The starting design was a helical minibinder of 94 residues, which rested its first and fifth helices against an archaeal hydrogenase formation chaperone of the HypC/HybG family.

Target sequence: MCFAVPGKVIAINDKTATLDFDGQQASADISLLDHVKKGDYVLVQAGMAVEKVPPEKAKALYHLLSP

Starting design: GPLPSVGEAGERIYQAHRPLLDRPRNRRIVAEAARRLFRAVLRGAGDGELDRIAAEFPPELRRVIRDARRMIRRNADHLREHADAFELYLDLVQ

Backbone model:
């Protein structure tokens, strides 16, 4: 989703990450990114993680995008 | 009812204006328009200045830019409080 909040990586199994989106979980393919680990924040587009986002910026985005 | 959050409003704008916003060039143009409108709102610009800014952008994106302007105006206090994050958000969605 082009306008989604970055998801936090909470689990990795091979090329798939489980992401937390403010309390909701979804999977994403992380094969396009290097060195993804638990605690990283990633943007997801069409089921693919396309970019890592620094944690401080991800937290700021959560505060912006939520009520 | 309650007004949508900035995140909900952004998603609604995207869904309402497909396929225009599926094109990267159009996303870049709309993000630039939104950035200029946002900065003008922070400066206290009135509708006349916002109209002039919007008029600088392609007419086929007029409805998208109108919706972005409305979201910015409705959320002005929140966006002012989170100004750096909104600039970043616009960088990420283009």

Binder residues Val6, His78, His82, Ala85, Phe86 and Tyr89 gathered around Leu64 in the target's C-terminal helix, while Glu11, Tyr14 and Val93 reached the target's N-terminal loop. All structures and outcomes here were computed, and no affinity was measured. Each mutant was made from and compared with the reference, the best design so far, and its replacements were kept only where stated.

## Mutant 1

Y14I/H78Q/L88Q altered binder residues that touched target Cys2, Leu64, and Lys57 and Leu61, respectively. The mutant's predicted grip on the target loosened greatly. No reliable pose emerged, although losing an aromatic ring and making Leu88 polar may both have cost packing.

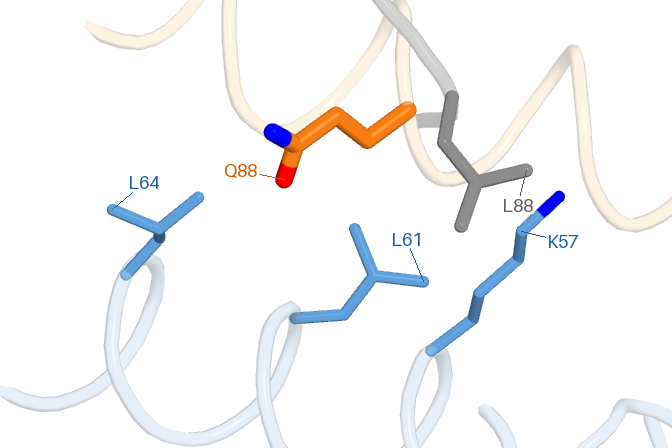
L88Q near target Lys57, Leu61 and Leu64, with the old side chain gray, the new one orange and target residues blue. These views use one predicted model apiece and draw its polar contacts as dashes; some don't hold up in repeat predictions, and the text doesn't count them.

## Mutant 2

G7Y/E11V/L88I changed Gly7, hydrogen-bonded backbone to backbone with target Leu65, along with Glu11, which lay against target Met1, and Leu88. The modelled bond with the target was far weaker than in the reference. The binder could not be placed with confidence, leaving the cause open.

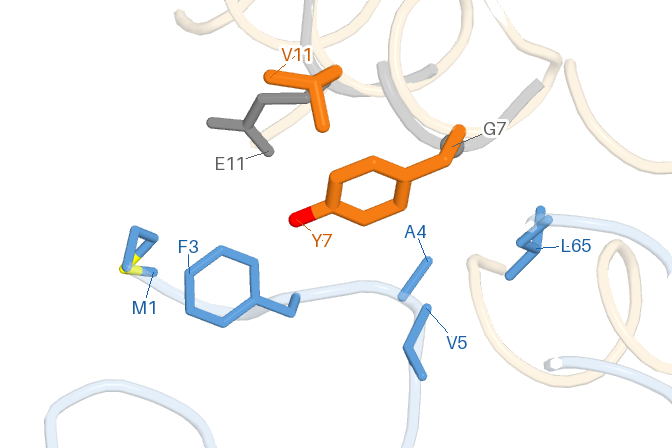
G7Y/E11V near target Met1, Phe3 and Leu65.

## Mutant 3

In V6A/L79A/L92M, the original residues met target Leu64 and Leu65, grazed Leu64, and contacted Leu43 and Leu61, respectively. Predicted binding moved neither clearly upward nor downward. The binder sat differently, with Ala6 on target Phe21, Ala79 on Phe3, and Met92 adding Val53 and Lys57. These contacts may have offset those given up.

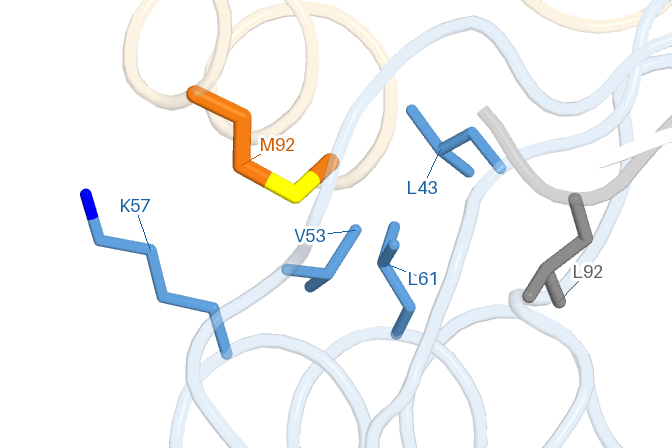
L92M among target Leu43, Val53, Lys57 and Leu61, with the old binder laid onto the new pose.

## Mutant 4

L79V/F86Y/Y89H replaced residues bordering target Leu64, of which Tyr89 also touched Leu65. Binding was expected to fall sharply. The pose was uncertain, but added polarity in helix 5 plausibly suited these leucines poorly.

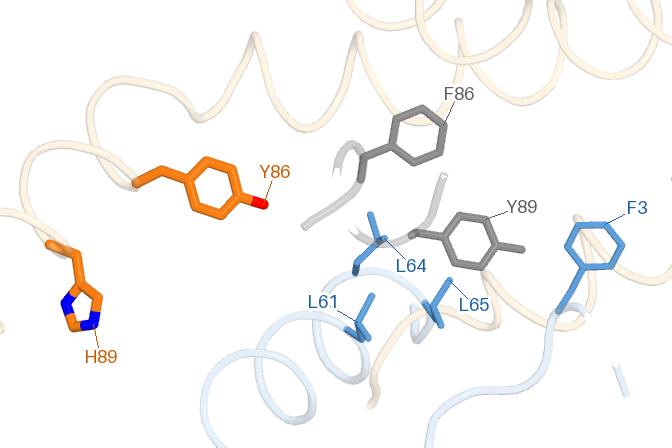
F86Y/Y89H laid onto the earlier design's pose, near target Phe3, Leu61, Leu64 and Leu65.

## Mutant 5

G7R/E11H/L88I revisited the positions facing target Leu65, Met1, and Lys57 and Leu61. The computed grip loosened. Arg7 lay against Leu65 without the backbone hydrogen bond, His11 only brushed target Phe3, and Ile88 kept leucine's partners. Binder Ser5 also lost its hydrogen bond to Leu65 and its contact with Ser66, suggesting poorer anchoring at the start of helix 1.

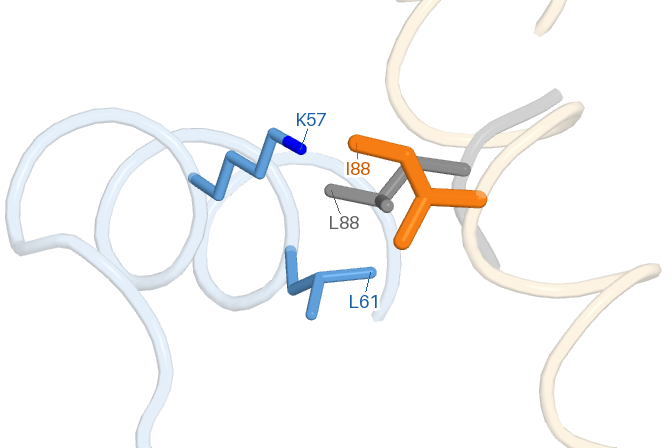
L88I beside target Lys57 and Leu61.

## Mutant 6

G10N/A85S/Y89F changed Gly10, which had no stable target contact, Ala85, which met target Ala60 and Leu64, and Tyr89, beside Leu64 and Leu65. The predicted association was much weaker than the reference's. No dependable structure explained this, though serine's hydroxyl may have been unwelcome against nonpolar partners.

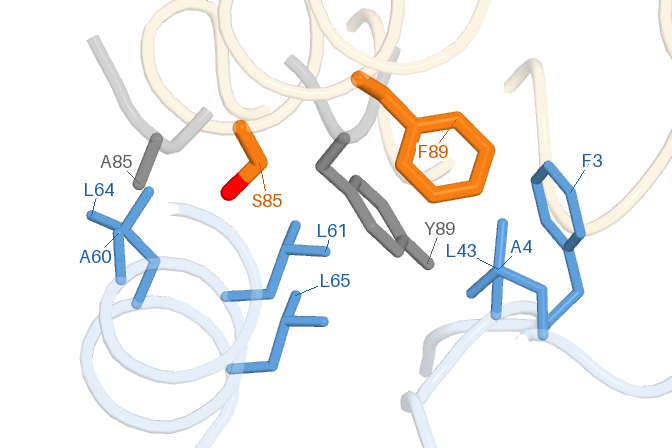
A85S/Y89F near target Phe3, Ala60, Leu64 and Leu65.

## Mutant 7

V93M lengthened a helix 5 side chain that rested on target Phe3. Predicted binding moved upward, and this mutant became the reference. Met93 still touched Phe3, and binder Glu11 gained a hydrogen bond to that residue's backbone. Flexible methionine may have let the target's loop settle more favorably against helix 1.

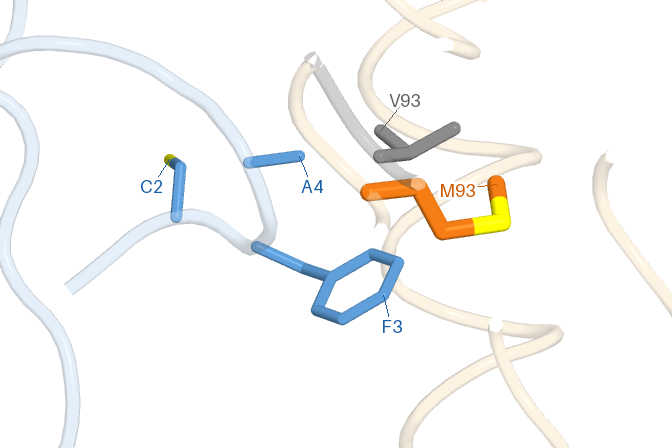
V93M beside target Cys2, Phe3 and Ala4.

## Mutant 8

G7W/E11D/H78R replaced residues hydrogen-bonded to the target backbone at Leu65, Phe3 and Leu64, respectively. The model anticipated a steep fall in binding. It offered no trustworthy pose, but aspartate may have been too short to preserve glutamate's hydrogen bond.

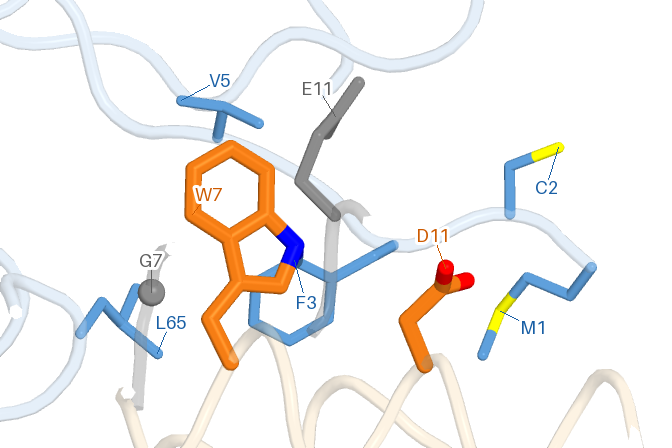
G7W/E11D near target Met1, Phe3, Val5 and Leu65.

## Mutant 9

G7W/G10L/R23N changed Gly7, at target Leu65, together with Gly10 and the loop residue Arg23, neither in steady contact with the target. The predicted grip tightened, and all three replacements joined V93M in the reference.

Trp7 kept the backbone hydrogen bond and spread across target Cys2, Val5, Phe21, Asp22, Tyr62, Leu65 and Ser66. Leu10 merely grazed Leu65, and Asn23 made no lasting contact. Binder Tyr89 exchanged its contact with Leu65 for a hydrogen bond to the Phe3 backbone, while Ser5 lost its hydrogen bond. The broad indole ring, covering a largely nonpolar patch, was the likeliest source of the gain, although it was never tested alone.

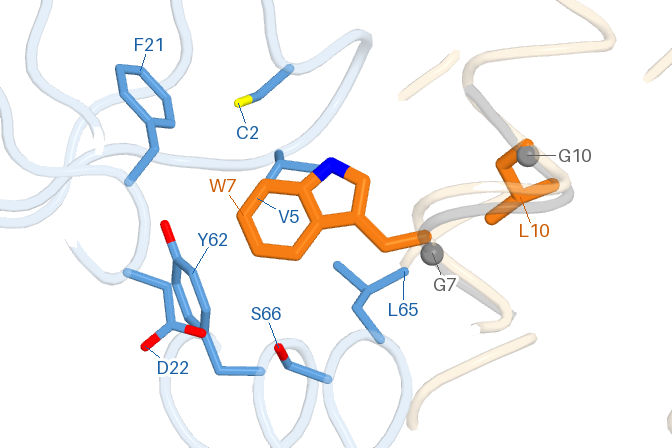
G7W/G10L near target Val5, Phe21, Asp22, Tyr62 and Leu65.

## Mutant 10

E11V/L92I/M93W altered Glu11, bonded to the target's Phe3 backbone, and Leu92 and Met93, which touched target Leu43 and Phe3. The computed bond with the target was far weaker than in the new reference. The arrangement was unresolved; valine's inability to form a side-chain hydrogen bond, or crowding by tryptophan, may have contributed.

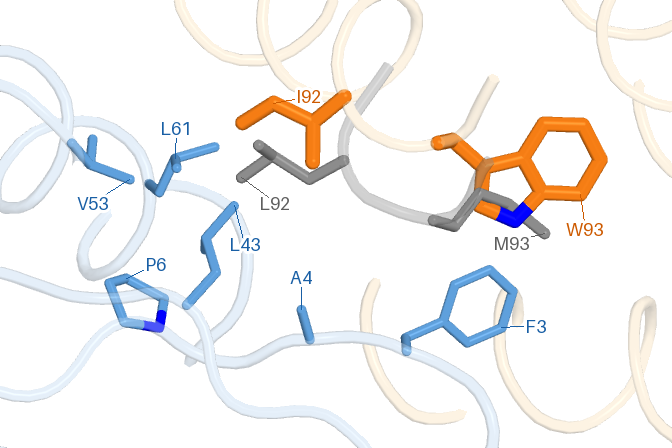
L92I/M93W near target Phe3, Pro6, Leu43 and Val53.

## Mutant 11

Y14V/L92V/M93L changed Tyr14 and Met93, both now against target Phe3, and Leu92, against Leu43. Predicted binding turned steeply downward. No pose was convincing, but the shorter side chains may have left this hydrophobic surface poorly covered.

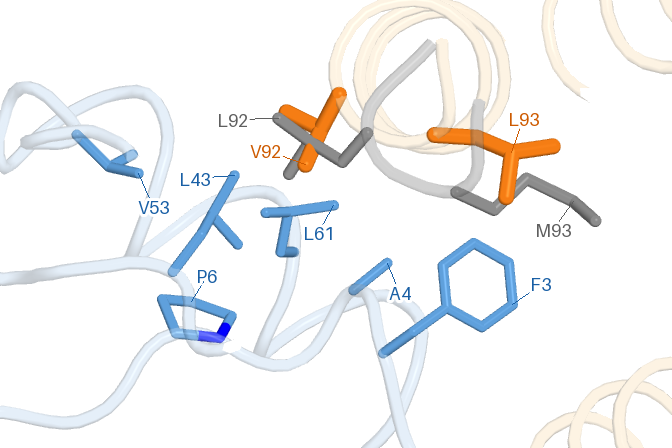
L92V/M93L near target Phe3, Pro6, Leu43 and Val53.

## Mutant 12

H82V replaced a binder loop residue lying against target His63 and Leu64. Binding was expected to drop markedly. Although the complex could not be modelled confidently, the loss belonged to this replacement alone. Short, branched valine probably lacked the reach and flat face of the ring.

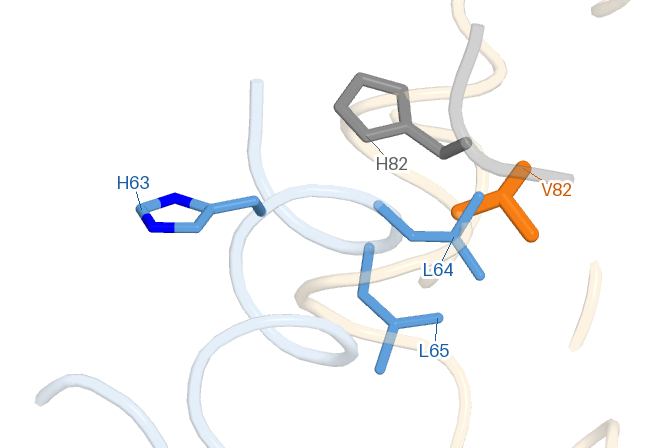
H82V laid onto the earlier design's pose, beside target His63, Leu64 and Leu65.

## Mutant 13

R27D/H78F/A85E changed Arg27 in helix 2, which touched target Phe3, His78, bonded to the Leu64 backbone, and Ala85, against Ala60 and Leu64. The modelled grip slackened greatly. New contacts could not be assigned, but phenylalanine offered no side-chain hydrogen bond, and glutamate may have forced charge and bulk into a nonpolar site.

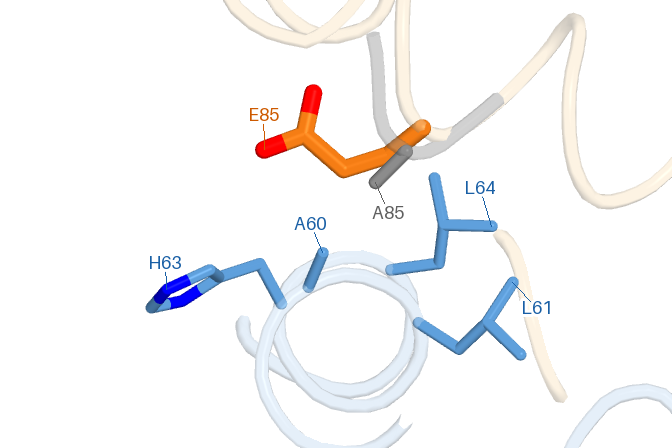
A85E near target Ala60, Leu61, His63 and Leu64.

## Mutant 14

V6D/F86Q/Y89M replaced Val6, on target Leu65, Phe86, on Leu64, and Tyr89, which touched Ala4 and bonded to the Phe3 backbone. The predicted association was far weaker than the reference's. In an altered pose, Asp6 and Gln86 had no stable target partners, while Met89 met target Leu43 and Leu61. Polar groups were probably poor substitutes beside the leucines.

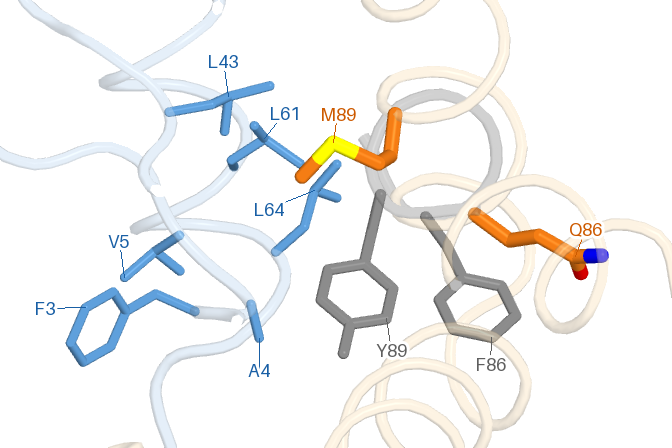
F86Q/Y89M near target Phe3, Leu43, Leu61 and Leu64.

## Mutant 15

V6W/E11M/L88H altered the residues contacting target Leu65, the Phe3 backbone, and Lys57 and Leu61, respectively. Computed binding shifted far downward. Without a credible pose, crowding at position 6, a lost hydrogen bond at 11 and polarity at 88 all remained possible causes.

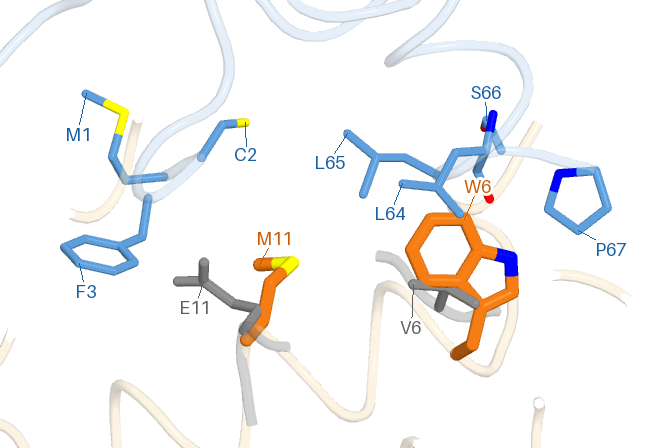
V6W/E11M laid onto the earlier design's pose, near target Met1, Phe3, Leu64 and Leu65.

## Mutant 16

M71F/H78R/H82F changed Met71 in helix 4, which lacked steady target contact, His78, bonded to the backbone of target Leu64, and His82, against His63 and Leu64. Binding was expected to rise, and these replacements were kept.

Arg78 hydrogen-bonded to the backbone of target His63, Leu64 and Ser66, Phe82 retained histidine's partners, and Phe71 found none. Binder Leu79, Tyr89 and Leu92 gained packing against target Leu64, Leu61 and Pro6, respectively, while Ala85 left Ala60 and Leu88 left Leu61. Arginine plausibly suited the exposed carbonyls at the end of the target helix, and phenylalanine preserved a ring at position 82, but their effects were not separated. With G7W and H78R both now in improved designs, E11D became the main suspect in mutant 8.

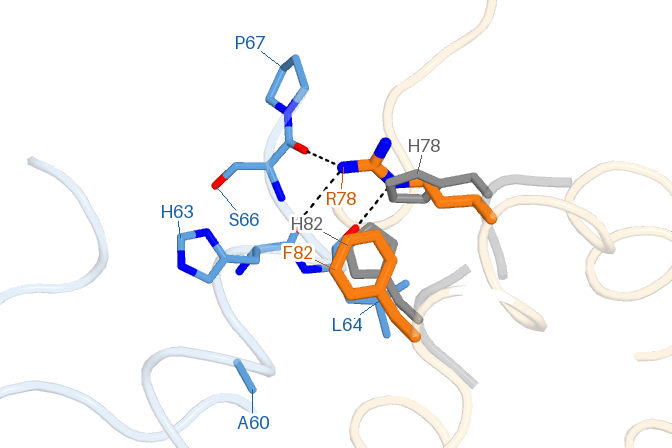
H78R/H82F near target His63, Leu64 and Ser66.

## The final design and what the predictions favored

Mutant 16 was the best design overall, carrying G7W/G10L/R23N/M71F/H78R/H82F/V93M. It had a confidently modelled interface and was predicted to bind far better than the starting design.

Final sequence: GPLPSVWEALERIYQAHRPLLDNPRNRRIVAEAARRLFRAVLRGAGDGELDRIAAEFPPELRRVIRDARRFIRRNADRLREFADAFELYLDLMQ

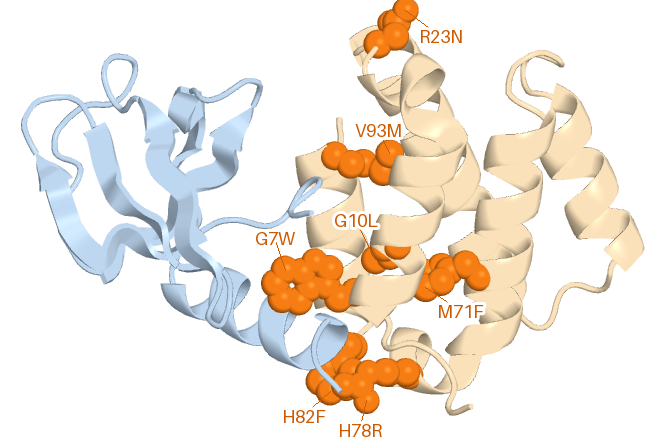
The final complex, with the target pale blue, the binder pale orange and side chains that differ from the start as orange spheres.

The predictions favored a hydrophobic cradle for target Leu64, formed by binder Val6, Leu79, Phe82, a small Ala85 and Phe86. Beside it, they favored a long hydrogen-bond donor at position 78 and a large aromatic at 7, spanning target Val5, Phe21, Tyr62 and Leu65. Target Phe3 was best served by the long side chains of Tyr14, Arg27 and Met93, with Tyr89 bonding to its backbone, while the aliphatic Leu88 and Leu92 covered target Lys57 and the patch around Leu43.

The clearest thing to avoid was valine in place of a ring at position 82. Less certainly, since they came only in combination, the predictions disfavored polar replacements at 6, 85, 86 and 88 and the loss of Tyr14 or Tyr89. They also favored keeping Glu11: although it was not among the final contacts, every mutant that replaced it fared worse.